# Nanobody substitutions against a *Lactobacillus* 3-hydroxyacyl-[acyl-carrier-protein] dehydratase

Target sequence: MPINAAEIQSKLDCQPSLMLLDQVVVLDKDKQIIAQKSVSANEIYFQGHFPNNPVMPGVLLIESMVEAAKLMWDEPDLVLTQVKRGRFREMVKPGMQLTIKVIAKEKYSCQAEVLIAEKKACTADLSFRTE

Starting nanobody, numbered sequentially rather than by an antibody scheme: QVQLQESGGGLVQAGGSLRLSCAASGSIDSNYAVDWDRQAPGKQRELVATILGNGLGAYADSVKGRFTISRDNAKNTVYLQMNSLKPEDTAVYYCNAIRLRGAIVIGTYWGQGTQVTVSS

Predicted structure:
Amino acid sequence: MPINAAEIQSKLDCQPSLMLLDQVVVLDKDKQIIAQKSVSANEIYFQGHFPNNPVMPGVLLIESMVEAAKLMWDEPDLVLTQVKRGRFREMVKPGMQLTIKVIAKEKYSCQAEVLIAEKKACTADLSFRTE
Amino acid sequence: QVQLQESGGGLVQAGGSLRLSCAASGSIDSNYAVDWDRQAPGKQRELVATILGNGLGAYADSVKGRFTISRDNAKNTVYLQMNSLKPEDTAVYYCNAIRLRGAIVIGTYWGQGTQVTVSS
């Protein structure tokens, strides 16, 4: 059963304007999550990144993975401590649909990826600690 | 409100190294992520590397193992160390600071770019 934006906001304990993910389509707690984000031309960061060449900032690809991991572990206060093998493979532009997949490897360590359709746009191994 | 100035570009032979600097006019703290991007003639601008507010970095596949991004918040400066340079790395390199609150971008800032030319 998909988790909608209002539920995501509640689980992350955040204002709607401070979250990236639009919905969760698969959640196997502590094991895996698949979430989605639509990239709108109206996103504020496209005003400056870049004029006449809109590209979603790489940091937001990583933040979408972080948000998904927090939901997967139900730990909104996790602190990212490691990004291993972080790679950007495709540019993300307005109009694209992102799929964010996170698979737990160990407690608070995971493999994460952002996909455009079937192509990997960003991949990383992430580690966290509790606050 | 943050102004950025790139430096360190120039002409270098293939296999050589350059270190680019991105100096910020104001304080850049853990709420700022910084990207290095590049644009070669006739090509679209592409992301090269990003460094998060906590100093963790990620890279494009085309530069993995050759480029290193780092930051010195005390000096308000982000660096791109470029090793084993190839003619394909020839481009104008731009730094872009992204100010965040949570996961939301509240400001974007960029410099004018610095030319890197790698000769064979």
């Amino acid at each position: 059963m998909p988790i909608n934006a209002a539920e995501i906001q509640s689980k992350l304990d955040c204002q709607p304007s401070l979250m990236l993910l639009d919905q969760v389509v698969v959640l196997d707690k502590d094991k895996q999550i698949i979430a989605q984000k639509s990239v709108s031309a109206n996103e504020i960061y496209f005003q400056g990144h870049f004029p006449n060449n809109p590209v979603m900032p790489g940091v937001l690809l990583i933040e979408s993975m972080v948000e998904a991991a927090k939901l997967m572990w139900d730990e909104p206060d996790l602190v990212l401590t490691q990004v291993k093998r972080g790679r950007f493979r495709e540019m993300v532009k307005p109009g694209m649909q992102l799929t964010i997949k996170v698979i737990a490897k160990e407690k608070y360590s995971c493999q994460a990826e952002v996909l455009i359709a079937e192509k990997k746009a960003c991949t990383a191994d992430l580690s966290f600690r509790t606050e | 409100q943050v102004q950025l100035q790139e430096s360190g570009g120039g002409l270098v032979q293939a296999g050589g190294s350059l270190r680019l600097s991105c100096a910020a006019s104001g304080s850049i703290d853990s709420n700022y992520a910084v990207d290095w991007d590049r644009q070669a003639p006739g090509k679209q601008r592409e992301l090269v590397a990003t460094i998060l507010g906590n100093g963790l970095g990620a890279y494009a596949d085309s530069v993995k193992g050759r480029f290193t991004i780092s930051r010195d918040n005390a000096k308000n400066t982000v660096y791109l160390q470029m090793n084993s340079l190839k003619p394909e790395d020839t481009a104008v390199y731009y730094c872009n600071a992204i100010r965040l609150r949570g996961a939301i971008v509240i400001g974007t800032y960029w410099g004018q770019g610095t030319q890197v030319t790698v000769s064979s």

All structures and binding outcomes described here were predicted by computer, not measured.

## A58S

A58S, in CDR2, scored below the starting design. Ser58 lay against the target's Gly86 and Phe88, as alanine had, but its hydroxyl gained no hydrogen bond, a possible cost beside an aromatic ring. Among other shifts, the binder's Leu52 lost contact with the target's Ile62.

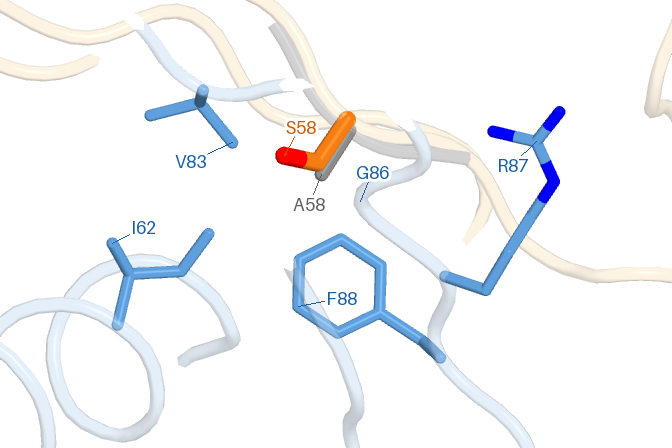
A58S near the target's Ile62, Gly86 and Phe88, with the old side chain gray, the new one orange and target residues blue. In every panel, a dashed line is a polar contact in that particular model; some don't hold up in repeat predictions, and the text doesn't count them.

## D35L+I104T

With D35L+I104T, the modelled interaction became much weaker. In CDR1, Asp35 had hydrogen-bonded to the target's His49, whereas leucine offered only nonpolar contact with Pro57. In CDR3, Ile104 had covered the target's Ser17, Leu18 and Met19; threonine hydrogen-bonded to the backbone of Ser17 and Leu18 but left Met19. Either substitution could have been responsible.

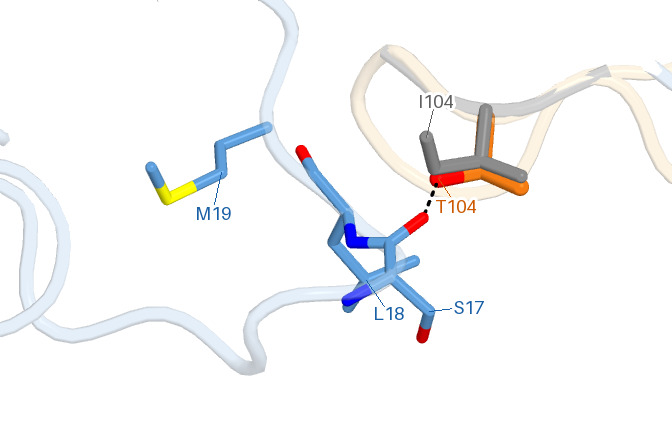
I104T beside the target's Ser17, Leu18 and Met19.

## T50D

T50D, in CDR2, was predicted to be strongly deleterious. Thr50 had rested against the target's Phe88. Aspartate kept that contact and added a hydrogen bond to the backbone of the target's Val59, but the binder's Leu47 and Leu52 lost their contacts with the target's Phe88 and Ile62, respectively. The new bond probably could not repay the cost of placing a charge among hydrophobic side chains.

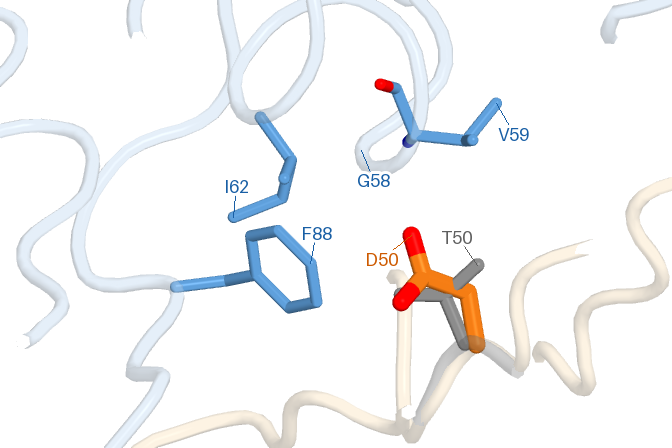
T50D among the target's Gly58, Val59, Ile62 and Phe88.

## G57A+T108N

G57A+T108N scored above the starting design and became the current lead. In CDR2, Ala57 only grazed the target's Val83, as glycine had. In CDR3, Thr108 had lain against the target's Tyr45 and Gly48, while asparagine instead hydrogen-bonded to the backbone of Gln47. The binder's Asp35 also switched its hydrogen bond from the target's His49 to the backbone of Gly58. A stiffer CDR2 or the new polar contacts might have helped, but neither substitution was tested alone.

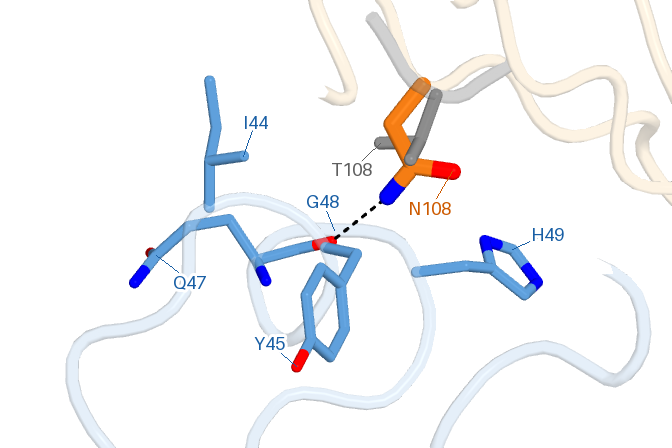
T108N near the target's Ile44, Tyr45, Gln47, Gly48 and His49.

## L56T

L56T, in CDR2, scored far below the current lead. Leu56 had stretched along a target strand from Leu80 to Val83. The shorter, more polar threonine reached only Gln82 and Val83, and the binder's Leu52 came away from the target's Ile62. Reduced hydrophobic coverage was the likely cause.

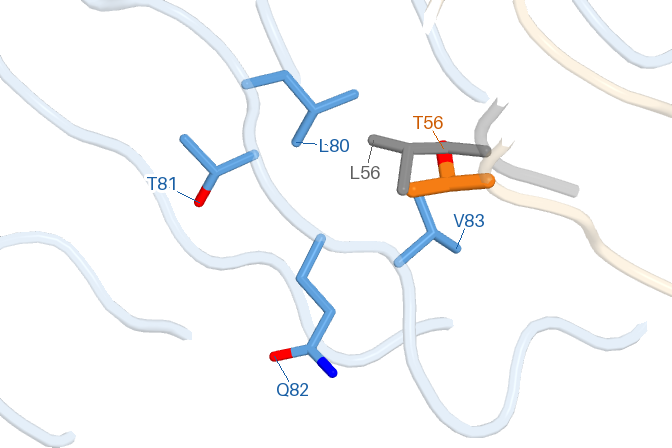
L56T along the target's Leu80, Thr81, Gln82 and Val83.

## I98T

I98T, in CDR3, was predicted to be neutral and was not kept. Ile98 had touched the target's Pro57 and Val59, and threonine retained only Val59. The Pro57 contact may have mattered little, or its loss may have been offset by a new contact between the binder's Asn108 and the target's Tyr45.

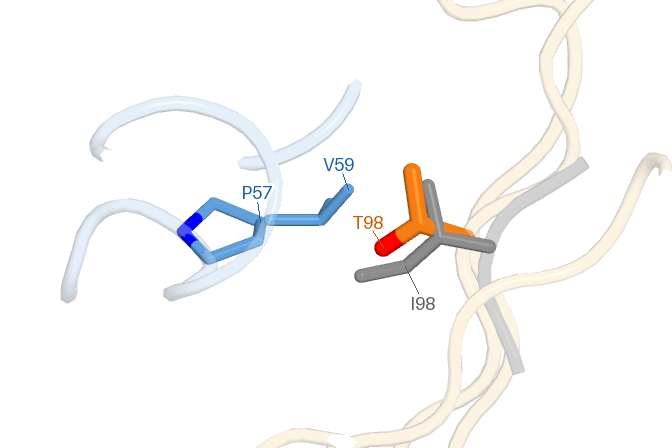
I98T beside the target's Pro57 and Val59.

## Y59F

The modelled interaction grew stronger with Y59F, in CDR2, and this mutant became the current lead. Both residues formed backbone-to-backbone hydrogen bonds with the target's Gly86 and Phe88, bonds that do not involve the hydroxyl that was removed. The unchanged contacts did not explain the gain.

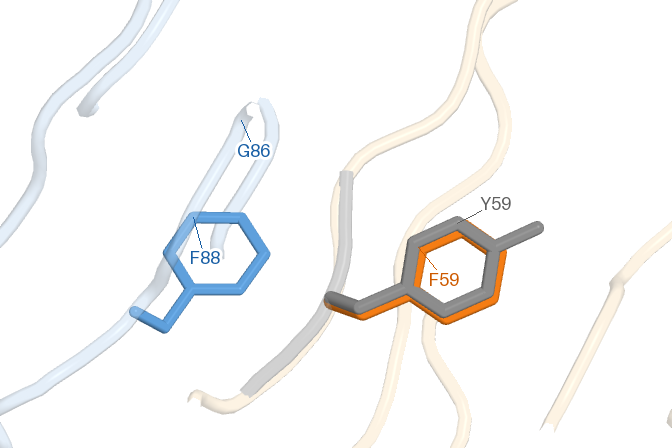
Y59F next to the target's Gly86 and Phe88.

## N54L

N54L, in CDR2, was predicted to be deleterious. Asn54 had hydrogen-bonded to the backbone of the target's Leu80, whereas leucine, with no polar side-chain group, found no lasting contact. The binder also lost the contact of Leu52 with the target's Ile62 and a hydrogen bond from Asn108 to the target's Tyr45 backbone. Asparagine may have helped tether CDR2 to the strand.

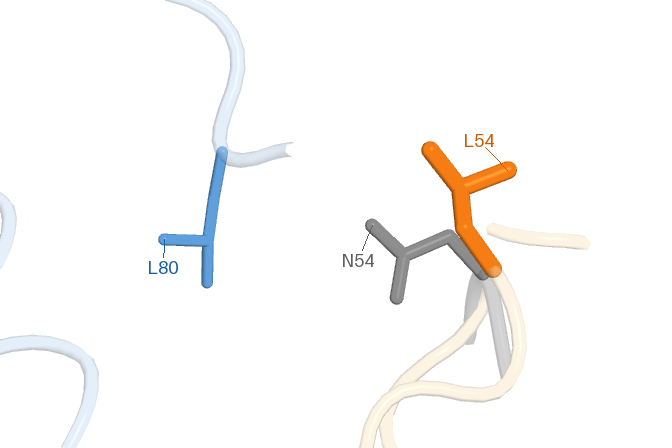
N54L beside the target's Leu80.

## L52Y+I98L

The double mutant L52Y+I98L scored below the current lead. In CDR2, Leu52 had nestled against Val59 and Ile62 of a target helix. Tyrosine kept both, reached the target's Leu80, and hydrogen-bonded to Glu63 and the Val59 backbone. In CDR3, Leu98 kept the target's Pro57 but lost Val59, which both isoleucine and the neutral threonine had touched. That loss or strain from the larger ring might have outweighed the added contacts; the two effects could not be separated.

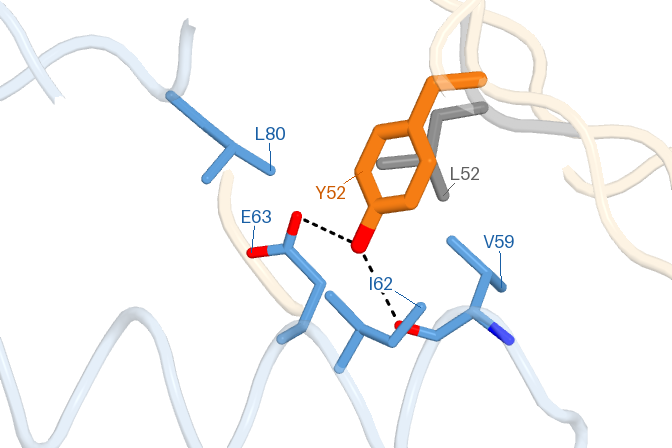
L52Y among the target's Val59, Ile62, Glu63 and Leu80.

## L56I

L56I weakened the modelled interaction. Isoleucine still met the target's Leu80, Thr81 and Val83 but missed Gln82, and the binder's Asn54 lost its bond to the target's Leu80 backbone. Because isoleucine and leucine are isomers of similar hydrophobicity, the result suggested that shape mattered here too.

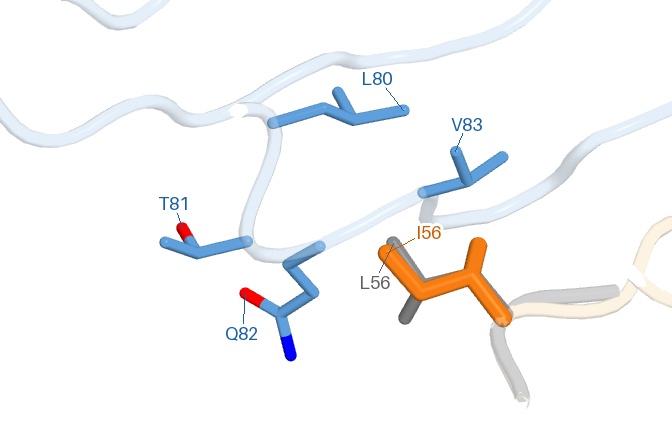
L56I along the target's Leu80, Thr81, Gln82 and Val83.

## L52G

L52G was predicted to be deleterious. Without a side chain, position 52 no longer reached the target's Val59 and Ile62, and the binder's Asn54 again lost its hydrogen bond. Glycine probably left a hydrophobic gap and loosened CDR2.

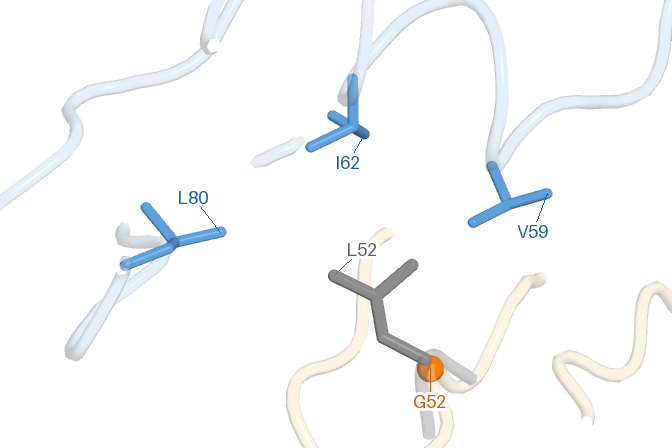
L52G near the target's Val59, Ile62 and Leu80.

## L56F

L56F scored below the current lead. Phenylalanine covered the target's Thr81 to Val83 but, unlike leucine, missed Leu80. The binder's Leu52 lost the target's Ile62, and Asn54 lost its backbone partner. The flat ring apparently fitted the strand less well and disturbed its CDR2 neighbours.

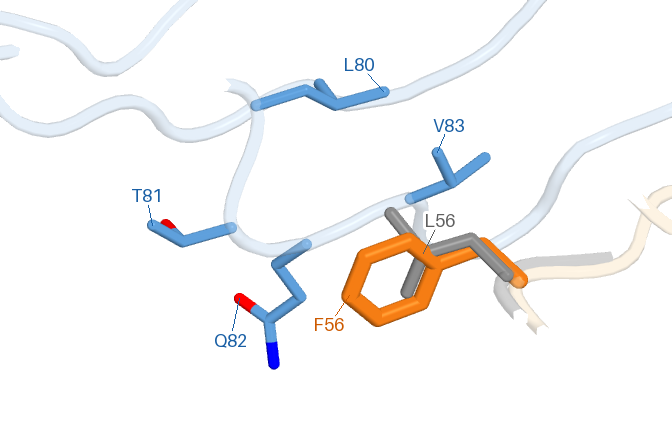
L56F along the target's Leu80, Thr81, Gln82 and Val83.

## I104G

I104G, in CDR3, was predicted to be beneficial and was carried forward. In the preceding lead, Ile104 had touched only the target's Leu18. Glycine replaced this contact with a backbone-to-backbone hydrogen bond to the same residue, and the binder's Ala103 gained contact with the target's Glu67. Removing the branched side chain may have let the two backbones approach more closely.

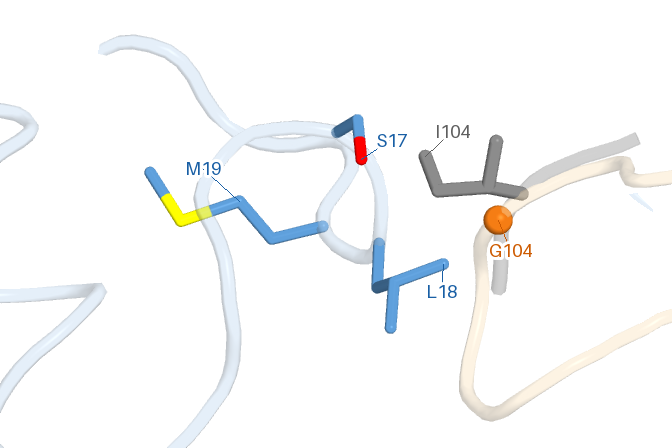
I104G beside the target's Ser17, Leu18 and Met19.

## A58Y

The modelled interaction became far weaker with A58Y. Tyrosine kept alanine's contacts with the target's Gly86 and Phe88 and extended to Ile62 and Val83. However, the binder's Leu47, Thr50 and Leu52 lost their contacts with the target's Met91, Phe88 and Ile62, respectively. The ring seemed to gain its contacts by crowding out its neighbours.

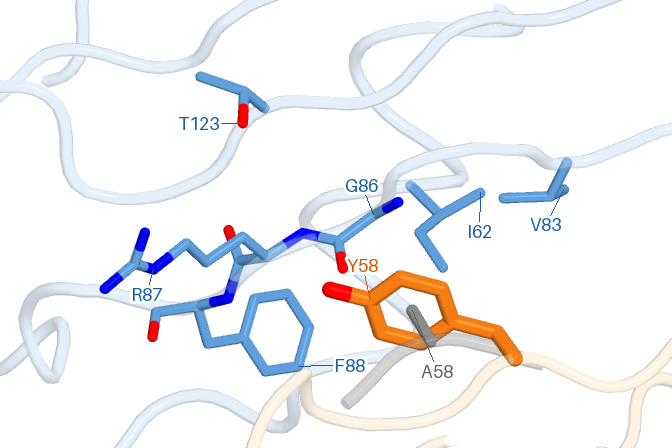
A58Y among the target's Ile62, Val83, Gly86, Phe88 and Thr123.

## L56Y+G104N

L56Y+G104N scored well below the current lead. Tyr56 hydrogen-bonded to the backbone of the target's Thr81 but, like phenylalanine, missed Leu80. Asn104 touched the target's Cys14 and Leu18 and hydrogen-bonded to the Gln15 backbone. Meanwhile, the binder's positions 103 and 104 both lost their backbone pairing with the target's Leu18, and Arg101 lost contact with it too. Both sites plausibly contributed, in unknown proportions.

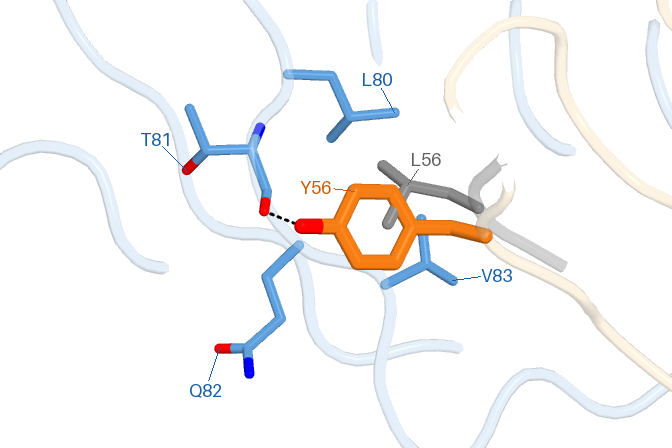
L56Y along the target's Leu80, Thr81, Gln82 and Val83.

## T50K+G104Y

T50K+G104Y was predicted to be highly deleterious. Thr50 had sat against the target's Val59 and Phe88, and Gly104 had paired with its Leu18 backbone. The mutant could not be placed reliably on the target, so its contacts were unknown. A charge in the hydrophobic patch, a bulky ring in place of glycine, or both could have been the cause.

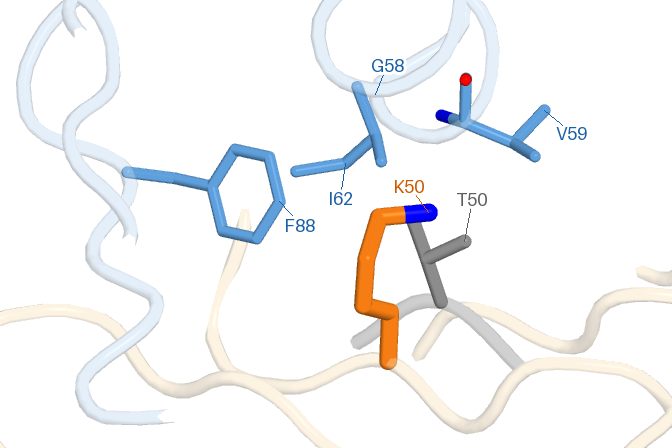
T50K near the target's Gly58, Val59, Ile62 and Phe88.

## The final design

The best design carried G57A+Y59F+I104G+T108N. It scored far above the starting nanobody, and its interface was predicted with confidence.

Final sequence: QVQLQESGGGLVQAGGSLRLSCAASGSIDSNYAVDWDRQAPGKQRELVATILGNGLAAFADSVKGRFTISRDNAKNTVYLQMNSLKPEDTAVYYCNAIRLRGAGVIGNYWGQGTQVTVSS

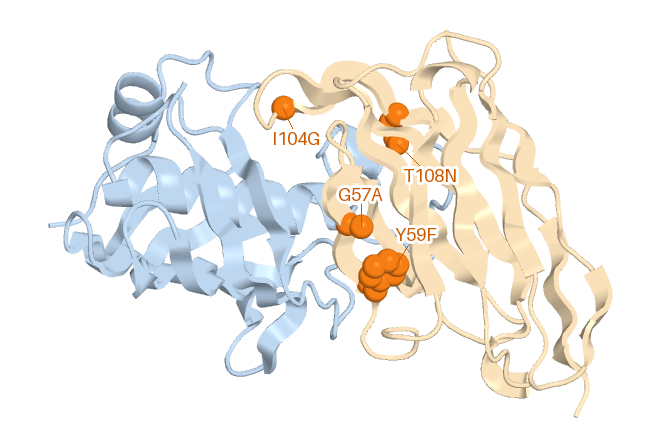
The final complex, with the target pale blue, the binder pale orange and side chains that differ from the start shown as orange spheres.

## What the predictions favored

The target's hydrophobic patch of Val59, Ile62 and Phe88 favored compact, uncharged binder residues: Thr50, Leu52 and Ala58. Along the target's Leu80 to Val83 strand, the binder's Leu56 outscored threonine, isoleucine and phenylalanine, while Asn54 supplied a hydrogen bond that leucine could not.

The target's backbone offered further anchors. Its Gly86 and Phe88 paired with the binder's position 59, where phenylalanine was preferred to tyrosine, and its Leu18 paired with Ala103 and Gly104. Its Gly58 hydrogen-bonded to the binder's Asp35. The binder's Asp61 formed salt bridges with the target's Arg87 and Arg89, and its framework covered the target's Phe50, but these contacts were not tested directly.

The predictions argued against charge at binder position 50, a hydroxyl or large ring at 58, and removing the side chain at 52. Extra contacts were a poor guide when they came at the expense of neighbouring packing or backbone pairing.